Fitting a helical minibinder to a prephenate dehydrogenase domain

How does a small protein grip a surface where oily side chains lie among charged ones? Covering the oily groups pays, but stripping water from a charge is costly unless a partner takes its place. Our target, a fungal prephenate/arogenate dehydrogenase domain-containing protein, poses this problem on a mostly helical face. Every structure and every effect on binding described here is computed, not measured.

The target sequence is MSCLNSKFTYLSAEEHDKITADTQALTHAAFLSMGVAWHNCNQYPWEATRWVGGIENAKINISLRIFSNKWHVYAGLVLTNPSAHEQLLQYATSVTSLYSLMIQGKKEELKERIFRAKERVFGHLGDDHQLLLDDDLLQTFSLGKVPPEGRQPNSHLSLLGIVDSWSALNIVPYDHMICSTPLFRIFLGVSEYLFCTPGLLEECLEVAVSDVTFRNDDLEFTLAARQWSSIVSFGDSKLYQKVFERTQEFFRPMFPEATKLGNEMISTILKRVKEEEGKPC

The starting three-helix binder, our first incumbent, is LTEVDIKIINLLLDKMKEYKEEYKQVPLKDKDKVLIKQLNVLGLLQFMFRETIAPAFGISPEEKKNTDAGFTKSRNSLWQQLEDLAKQ

A model of the two together, with the target as the first chain:
Amino acid sequence: MSCLNSKFTYLSAEEHDKITADTQALTHAAFLSMGVAWHNCNQYPWEATRWVGGIENAKINISLRIFSNKWHVYAGLVLTNPSAHEQLLQYATSVTSLYSLMIQGKKEELKERIFRAKERVFGHLGDDHQLLLDDDLLQTFSLGKVPPEGRQPNSHLSLLGIVDSWSALNIVPYDHMICSTPLFRIFLGVSEYLFCTPGLLEECLEVAVSDVTFRNDDLEFTLAARQWSSIVSFGDSKLYQKVFERTQEFFRPMFPEATKLGNEMISTILKRVKEEEGKPC
Amino acid sequence: LTEVDIKIINLLLDKMKEYKEEYKQVPLKDKDKVLIKQLNVLGLLQFMFRETIAPAFGISPEEKKNTDAGFTKSRNSLWQQLEDLAKQ
């Protein structure tokens, strides 16, 4: 087994980088799916009150930042990496399973599954853990007009899906922070905001089961996640390129404004991160 | 309609044909997995209709909307079959 031992020795740093990249492929799958779902609905999300404010502002800004890049920037993360194929399949599977529980009205089964995933992903956090994001940050960076009453409750299927996927894959995203990118830190921050803010996750699960307003949005998101899993499974870069670029073209008129807001959001969050890292514990 | 677009559409049509045959051959316990594959391909075919076929053939906005609604109806039917299998 000297060849195997040589591969493990050779791969320790590379394996760490690969795990970090593979975790971020899952993150990109979520945001690529949001963009495709919105395009398939022929609707800019900031034009619908249900998508304005709170966590939705962050999700929109990150998704548009990803789609503002050339298609090939992220294609290598997903088309040629077997770990990324597994992660995209798991994300599509998680989203599909959760959507099925929602439409069947299985609130207690959904709740049990999601709280189990919460424990596996966030259970190691102490009572003194400070969330990266707060309401003021989440309200500030909106492409749409924030209503006077603030954000509306949402099912957040995309975030429920990512945490369920991390749980199913035995991924603790906090283990990857040293090699993390700013976008990964923000996505983790959005996820922990939903899951660790008192009462918010329970509100989300109630909406997911009881509020039929989101049924079509969640269906289109589920289908988008399934489509991306199929694209990488087929291994066809031209299909990937076509889907990415047509979605990009749908959002293109907004890229100047979205880039400005996204840069302001990321800069503000990174400043907060650096201030926390510089403080004595 | 480019040569690349035709190849993509043919890939998707071939996959749909493959999955329809697979559906006939798998036991009941596995039929949901095959329906999910059909649903995924149907969604991609709908995408290709909107983005390549409709513009290439100058399909009117009304005909594009009607054909797209036909795709959506087919997707909803497959999704309903999935839900029906899950209840058994």
């Amino acid at each position: 087994m000297s060849c195997l031992n040589s591969k493990f020795t050779y791969l320790s740093a590379e394996e760490h980088d690969k795990i970090t990249a593979d975790t971020q492929a899952l993150t990109h799958a979520a945001f690529l799916s949001m963009g495709v779902a919105w395009h398939n609905c022929n609707q800019y999300p900031w034009e619908a009150t249900r998508w304005v404010g709170g966590i939705e502002n962050a999700k929109i800004n990150i998704s548009l930042r990803i789609f503002s890049n050339k298609w090939h920037v992220y294609a290598g993360l997903v088309l040629t990496n077997p770990s990324a194929h597994e992660q995209l399949l798991q994300y599509a599977t998680s989203v599909t399973s959760l959507y099925s529980l929602m439409i069947q009205g299985k609130k207690e089964e959904l709740k049990e599954r999601i709280f189990r995933a919460k424990e596996r992903v966030f259970g190691h956090l102490g009572d003194d853990h400070q969330l990266l994001l707060d309401d003021d940050l989440l309200q500030t960076f909106s492409l749409g007009k924030v209503p006077p009453e603030g954000r509306q409750p949402n099912s957040h299927l995309s975030l429920l899906g990512i945490v369920d996927s991390w749980s199913a894959l035995n991924i603790v995203p906090y283990d990857h922070m040293i090699c993390s990118t700013p976008l990964f830190r923000i996505f983790l921050g959005v996820s922990e905001y939903l899951f660790c803010t008192p009462g918010l996750l329970e509100e989300c699960l109630e909406v997911a089961v009881s509020d039929v307003t989101f049924r079509n949005d969640d269906l289109e998101f589920t289908l988008a996640a399934r489509q991306w899993s199929s694209i990488v499974s087929f291994g066809d870069s031209k299909l990937y390129q076509k889907v990415f670029e047509r979605t990009q073209e749908f959002f293109r008129p907004m890229f100047p404004e979205a880039t400005k807001l996204g840069n302001e959001m990321i800069s503000t969050i990174l400043k907060r991160v650096k201030e926390e890292e510089g403080k004595p514990c | 309609l480019t040569e690349v677009d035709i190849k993509i559409i043919n890939l998707l049509l071939d996959k749909m044909k493959e999955y329809k045959e697979e559906y006939k051959q798998v036991p009941l316990k596995d039929k949901d997995k095959v329906l999910i594959k059909q649903l995924n391909v149907l969604g991609l075919l709908q995408f290709m209709f909107r983005e390549t076929i409709a513009p290439a053939f100058g399909i009117s906005p009304e005909e594009k909307k009607n054909t797209d609604a036909g795709f959506t109806k087919s997707r909803n039917s497959l999704w309903q079959q999935l839900e029906d299998l899950a209840k058994q």

What happens if L39M and G43Q are made together in binder helix 2? The pair is predicted to destabilize the complex severely. In the incumbent, Leu39 rests against target Leu223, and Gly43 only grazes target Gln227. The mutant has no reliable pose, so we cannot apportion the blame.

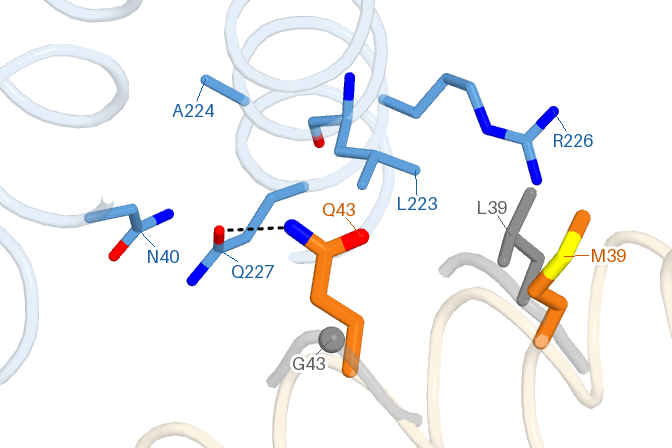
L39M and G43Q are shown near target Leu223, Arg226 and Gln227, with old side chains in gray, new ones in orange and target residues in blue. Throughout, dashed lines are the polar contacts of just the one model drawn; the text counts only contacts that most of the models share.

How about K15R in helix 1 with L44H in helix 2? Strong destabilization is predicted. Binder Lys15 lies against target Phe234, and Leu44 against target Gln227 and Ile231. Polar histidine may suit that isoleucine poorly, but the mutant cannot be placed with confidence and neither mutation is isolated.

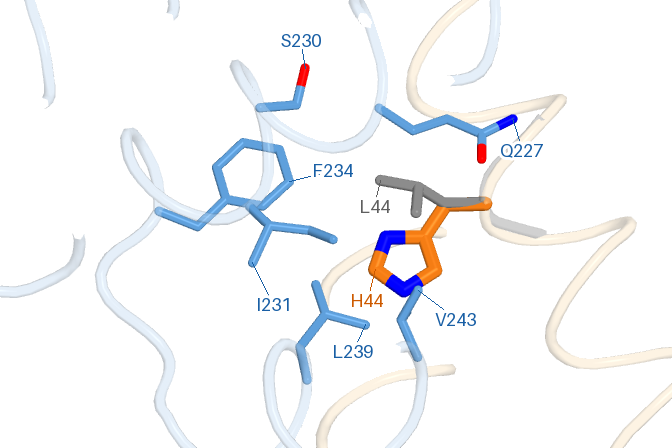
L44H is laid onto the incumbent's pose near target Gln227, Ile231 and Phe234.

What does I36D do in helix 2? It is predicted to stabilize the complex. Where isoleucine simply leans on target Arg226, aspartate forms a salt bridge and a backbone hydrogen bond with it. Charge pairing plausibly explains the gain in this pose, and this mutant becomes the incumbent.

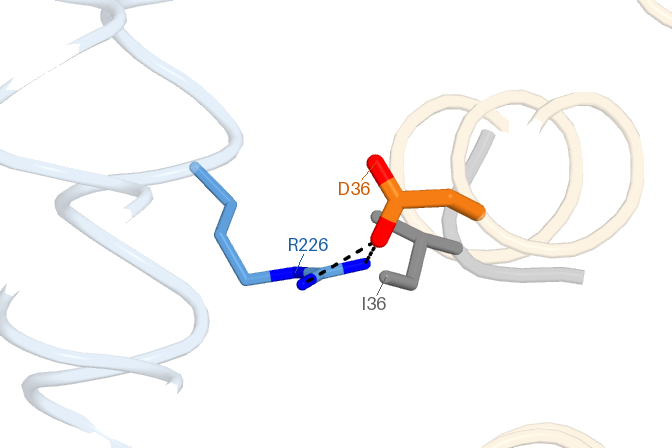
I36D is shown beside target Arg226.

What follows from L12I in helix 1? A much less stable complex is predicted. Leu12 brushes target Phe234 and Leu239, whereas isoleucine keeps no lasting contact. So small a loss hardly explains the result, though branching near the backbone might disturb the binder's own helix.

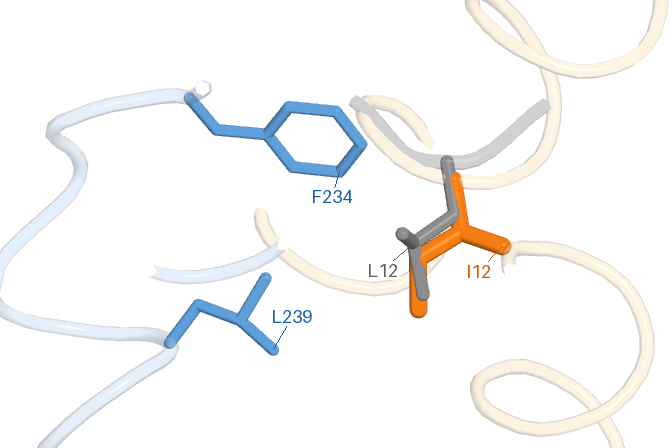
L12I appears with target Phe234 and Leu239.

What if K15Y in helix 1 is combined with E51S in helix 2? Together they are predicted to destabilize the complex greatly, and no dependable pose emerges. Binder Glu51 hydrogen bonds to target His39 and forms a salt bridge with target Arg246. Short, neutral serine cannot replace that charge, but tyrosine beside target Phe234 could also be responsible.

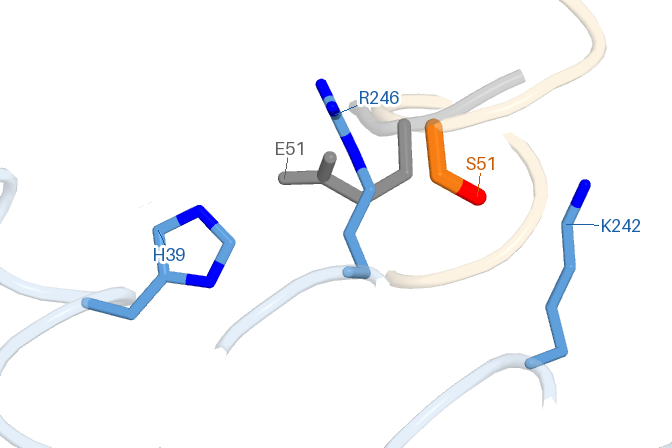
E51S is drawn with target His39, Lys242 and Arg246.

How does F47W, a larger ring in helix 2, fare? It is predicted to destabilize the complex. Both rings touch target Val243 and Arg246, but tryptophan trades target His39 for Lys242. Binder Thr52 gains a hydrogen bond to that lysine, while binder Asp36, Leu39 and Met48 lose contacts, suggesting that the bulk unsettles the helix.

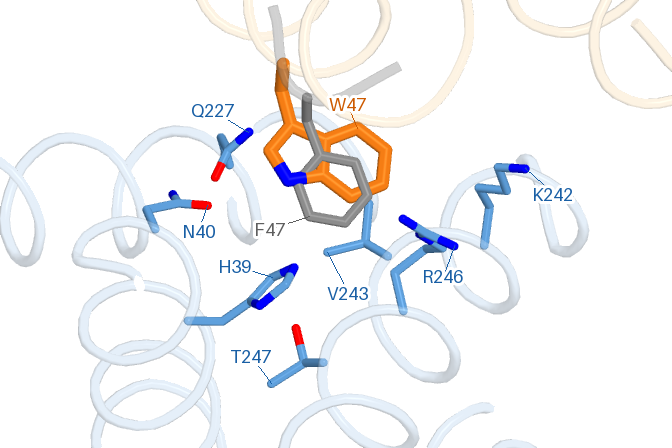
F47W sits among target His39, Lys242, Val243 and Arg246.

And V4N, near the start of helix 1? This mutation is predicted to stabilize the complex, and it joins Asp36 in the incumbent. Valine and asparagine both lie against target Lys238, so the contacts leave the gain unexplained. A polar group may simply sit more comfortably beside a charge.

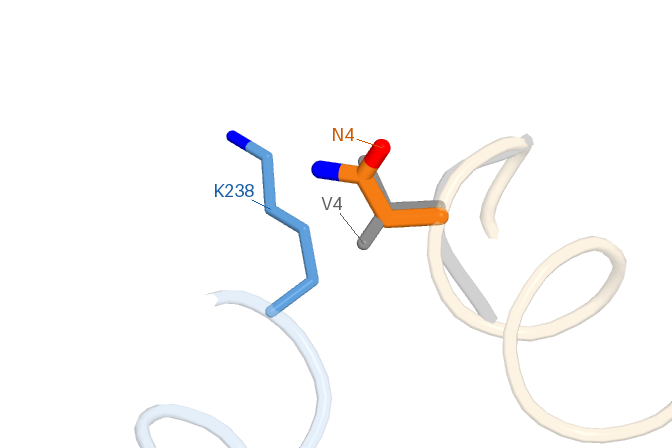
V4N is shown next to target Lys238.

What does G43Q do alone? Predicted stability falls sharply, with no trustworthy pose. Glycine makes only glancing contact with target Gln227, so its value may lie in leaving room for helix 2 to approach.

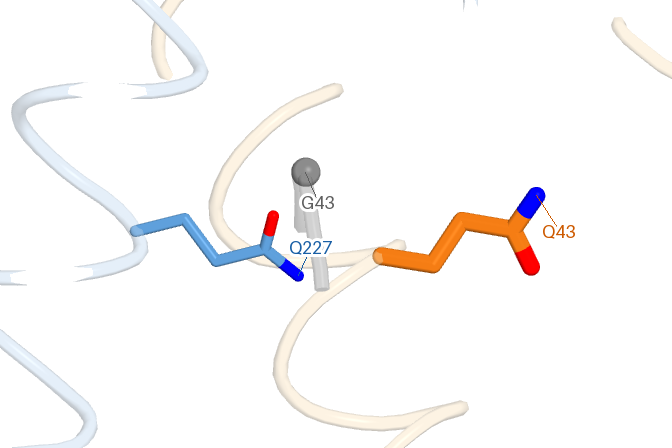
G43Q appears beside target Gln227.

Where does N76E in helix 3 take us? It is predicted to destabilize the complex by a wide margin. Asparagine just skims target Leu219, and glutamate finds no persistent partner. The contacts say little here, although an unpaired charge near an oily side chain could be costly.

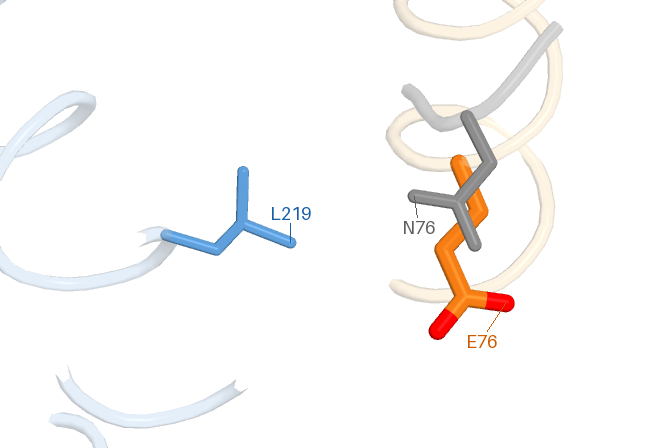
N76E is shown near target Leu219.

And L39M alone? It is predicted to destabilize the complex heavily. Yet methionine keeps target Leu223 and reaches Arg226, while binder Gly43 gains a backbone hydrogen bond to target Gln227. These contacts do not account for the loss; ordering a more flexible side chain may be one cost. Each half of our first mutant thus fares badly on its own.

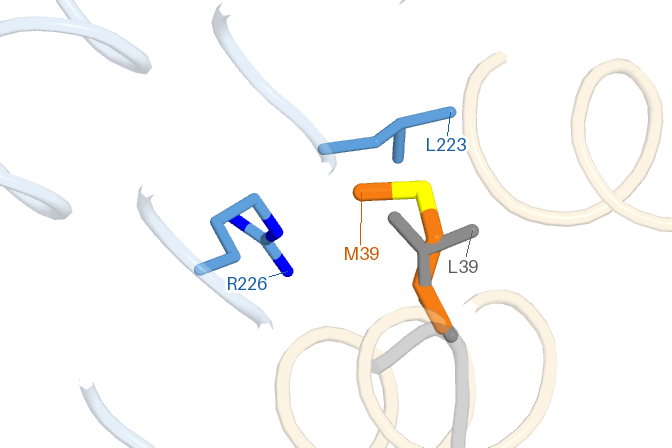
L39M is drawn with target Leu223 and Arg226.

What comes of pairing N40F with R50E in helix 2? The prediction is severe destabilization, with the pose left uncertain. Binder Asn40 hydrogen bonds to target Arg226 and Ser230, while binder Arg50 hydrogen bonds to the target's own Asn40. A phenyl ring cannot make such bonds, and glutamate reverses arginine's charge, so either mutation could be at fault.

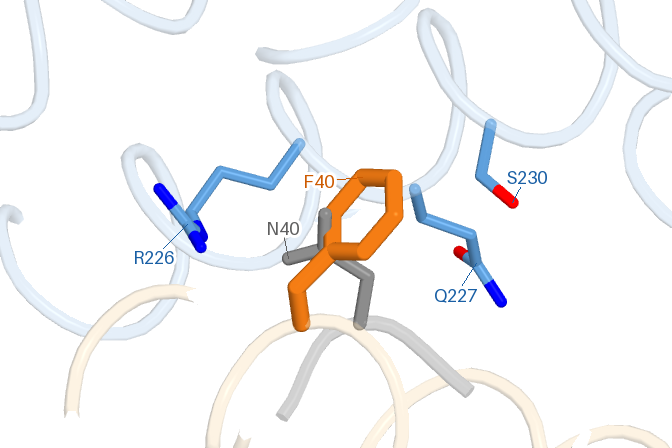
N40F appears with target Arg226, Gln227 and Ser230.

How does the complex respond to E83R in helix 3? This charge reversal is predicted to destabilize it strongly. The incumbent's glutamate hydrogen bonds to target Ser100 and Gln104, whereas arginine merely rests on target Ile103. Losing an acceptor for those two polar groups is a likely cause.

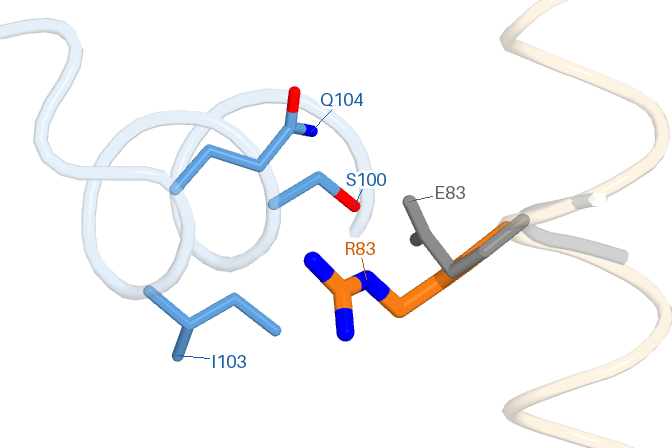
E83R is shown with target Ser100, Ile103 and Gln104.

What if two side chains shrink at once, with N40S in helix 2 and W79V in helix 3? The pair is predicted to stabilize the complex, and both mutations enter the incumbent. Serine keeps the hydrogen bond to target Ser230 and bonds to the backbone of target Arg226, although binder Asp36 loses its backbone hydrogen bond to that arginine. Tryptophan spans target Tyr99, Ile103, Leu219, Thr222 and Leu223, of which valine retains only Leu219. Less contact does not readily explain a gain. Relief of crowding is possible, but neither mutation can be credited separately.

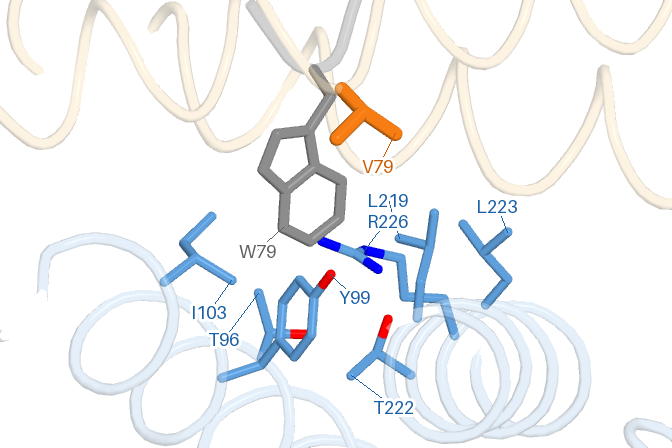
W79V is drawn among target Tyr99, Ile103, Leu219, Thr222 and Leu223.

What about R75W with V79I, both in helix 3? They are predicted to destabilize the complex greatly, and the mutant has no convincing placement. Binder Arg75 forms a salt bridge with target Glu220 and lies along target Leu223, while binder Val79 touches target Leu219. Tryptophan would forfeit the charge pair, which may explain the loss, though isoleucine's added bulk could contribute.

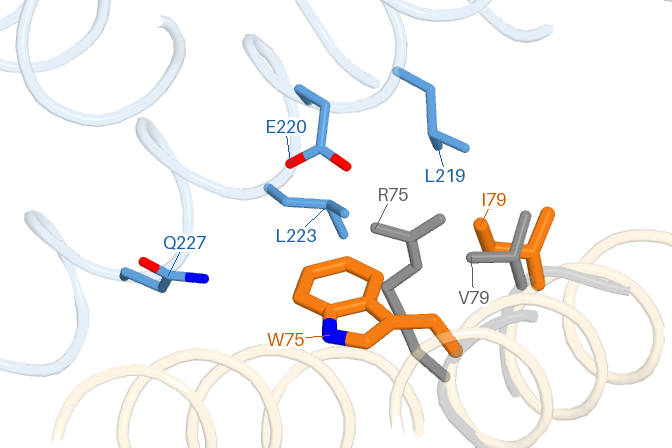
R75W and V79I are laid onto the incumbent's pose near target Leu219, Glu220 and Leu223.

What happens when K15L in helix 1 accompanies D36I, which restores the starting residue in helix 2? Together they are predicted to stabilize the complex, and this mutant takes over as incumbent. Leucine meets target Phe234 as lysine does, but brings no charge to the ring. The pose shifts, and Ile36 settles against target Thr96 and Tyr99 in place of aspartate's salt bridge with Arg226.

Helix 1 changes partners too. Binder Asn4 gains a hydrogen bond to target Asp236, binder Ile8 moves from target Lys238 and Leu239 to Phe234 and Asp236, and binder Asp5 gives up its salt bridge with target Lys242. Since aspartate outperforms isoleucine in the earlier mutant, either Leu15 outweighs its loss or the preference at position 36 depends on the pose. We cannot tell which.

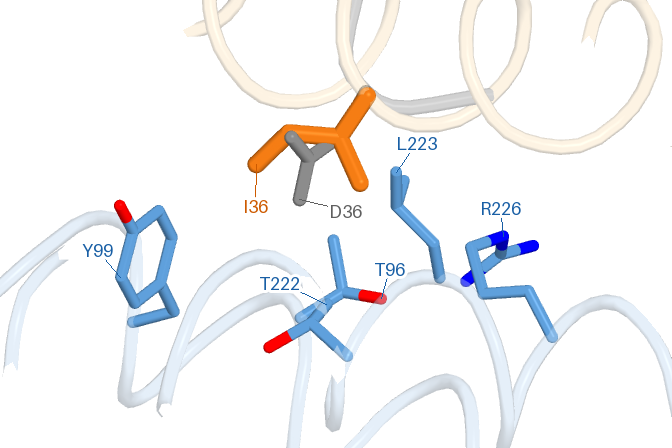
D36I is shown near target Thr96, Tyr99 and Arg226, with the old binder laid onto the new pose.

What does N4S do in helix 1? Predicted stability is essentially unchanged, and the incumbent keeps Asn4. Serine hydrogen bonds to target Asp236 just as asparagine does, which suggests that either small polar side chain can serve.

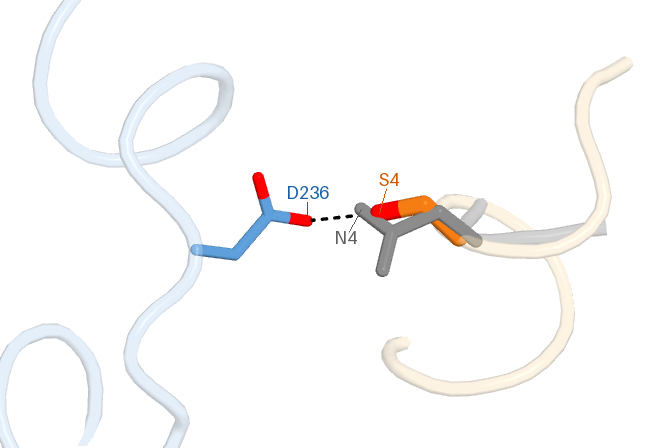
N4S appears beside target Asp236.

And S40D in helix 2 with L82T in helix 3? This combination is predicted to destabilize the complex severely. Aspartate gains a salt bridge with target Arg226 but lacks serine's backbone hydrogen bond to target Gln227, and threonine loses leucine's hold on target Ile103. The pose shifts again, taking binder Asn4 and Ile8 away from target Asp236, and Ile8 off target Phe234. The new charge pair apparently cannot cover these losses, though the two mutations are not separated.

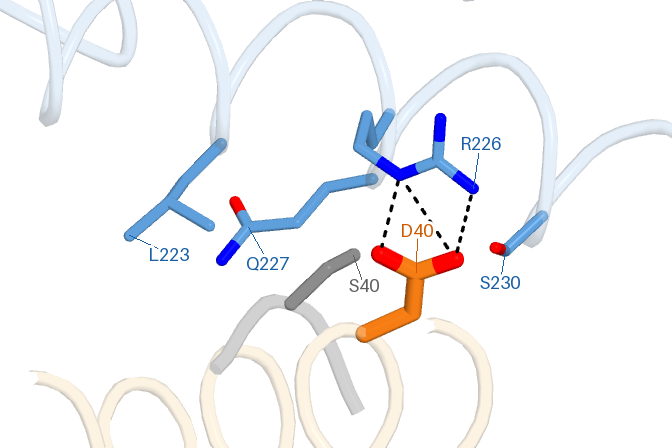
S40D is drawn with target Arg226, Gln227 and Ser230.

The best design overall is therefore the incumbent carrying V4N, K15L, N40S and W79V, with Ile36 as at the start. Its pose is confidently modelled, and its complex is predicted to be far more stable than the starting one.

Its sequence is LTENDIKIINLLLDLMKEYKEEYKQVPLKDKDKVLIKQLSVLGLLQFMFRETIAPAFGISPEEKKNTDAGFTKSRNSLVQQLEDLAKQ

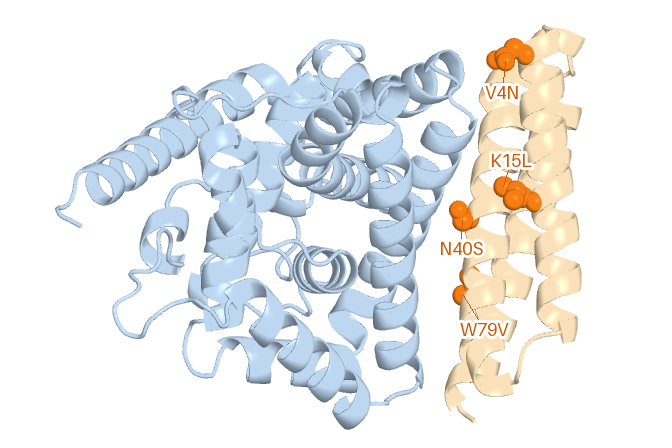
The whole final complex is shown with the target in pale blue, the binder in pale orange and the side chains that differ from the start as orange spheres.

So what does this target want from a binder? The predictions favor a nonpolar center on binder helix 2, with Leu39 on target Leu223, Leu44 on target Ile231 and Phe47 on target Leu239 and Val243. Beside it, binder Ile8, Leu11, Leu12 and Leu15 gather around target Phe234, and binder Leu82 covers target Ile103. The favored design keeps complementary charges, pairing binder Glu51 with target Arg246 and binder Arg75 with target Glu220. It also has a small polar side chain at position 4 and, as a pair, serine at 40 and valine at 79. Position 36 can offer an acid to target Arg226 or, in the shifted pose, an oily group to target Tyr99.

The predictions argue against glutamine in place of binder Gly43, a larger ring at 47, an acid at 76 and arginine at 83, and even against the mild swaps L12I and L39M. On this face, they seem to favor a close fit over bigger side chains or extra contacts.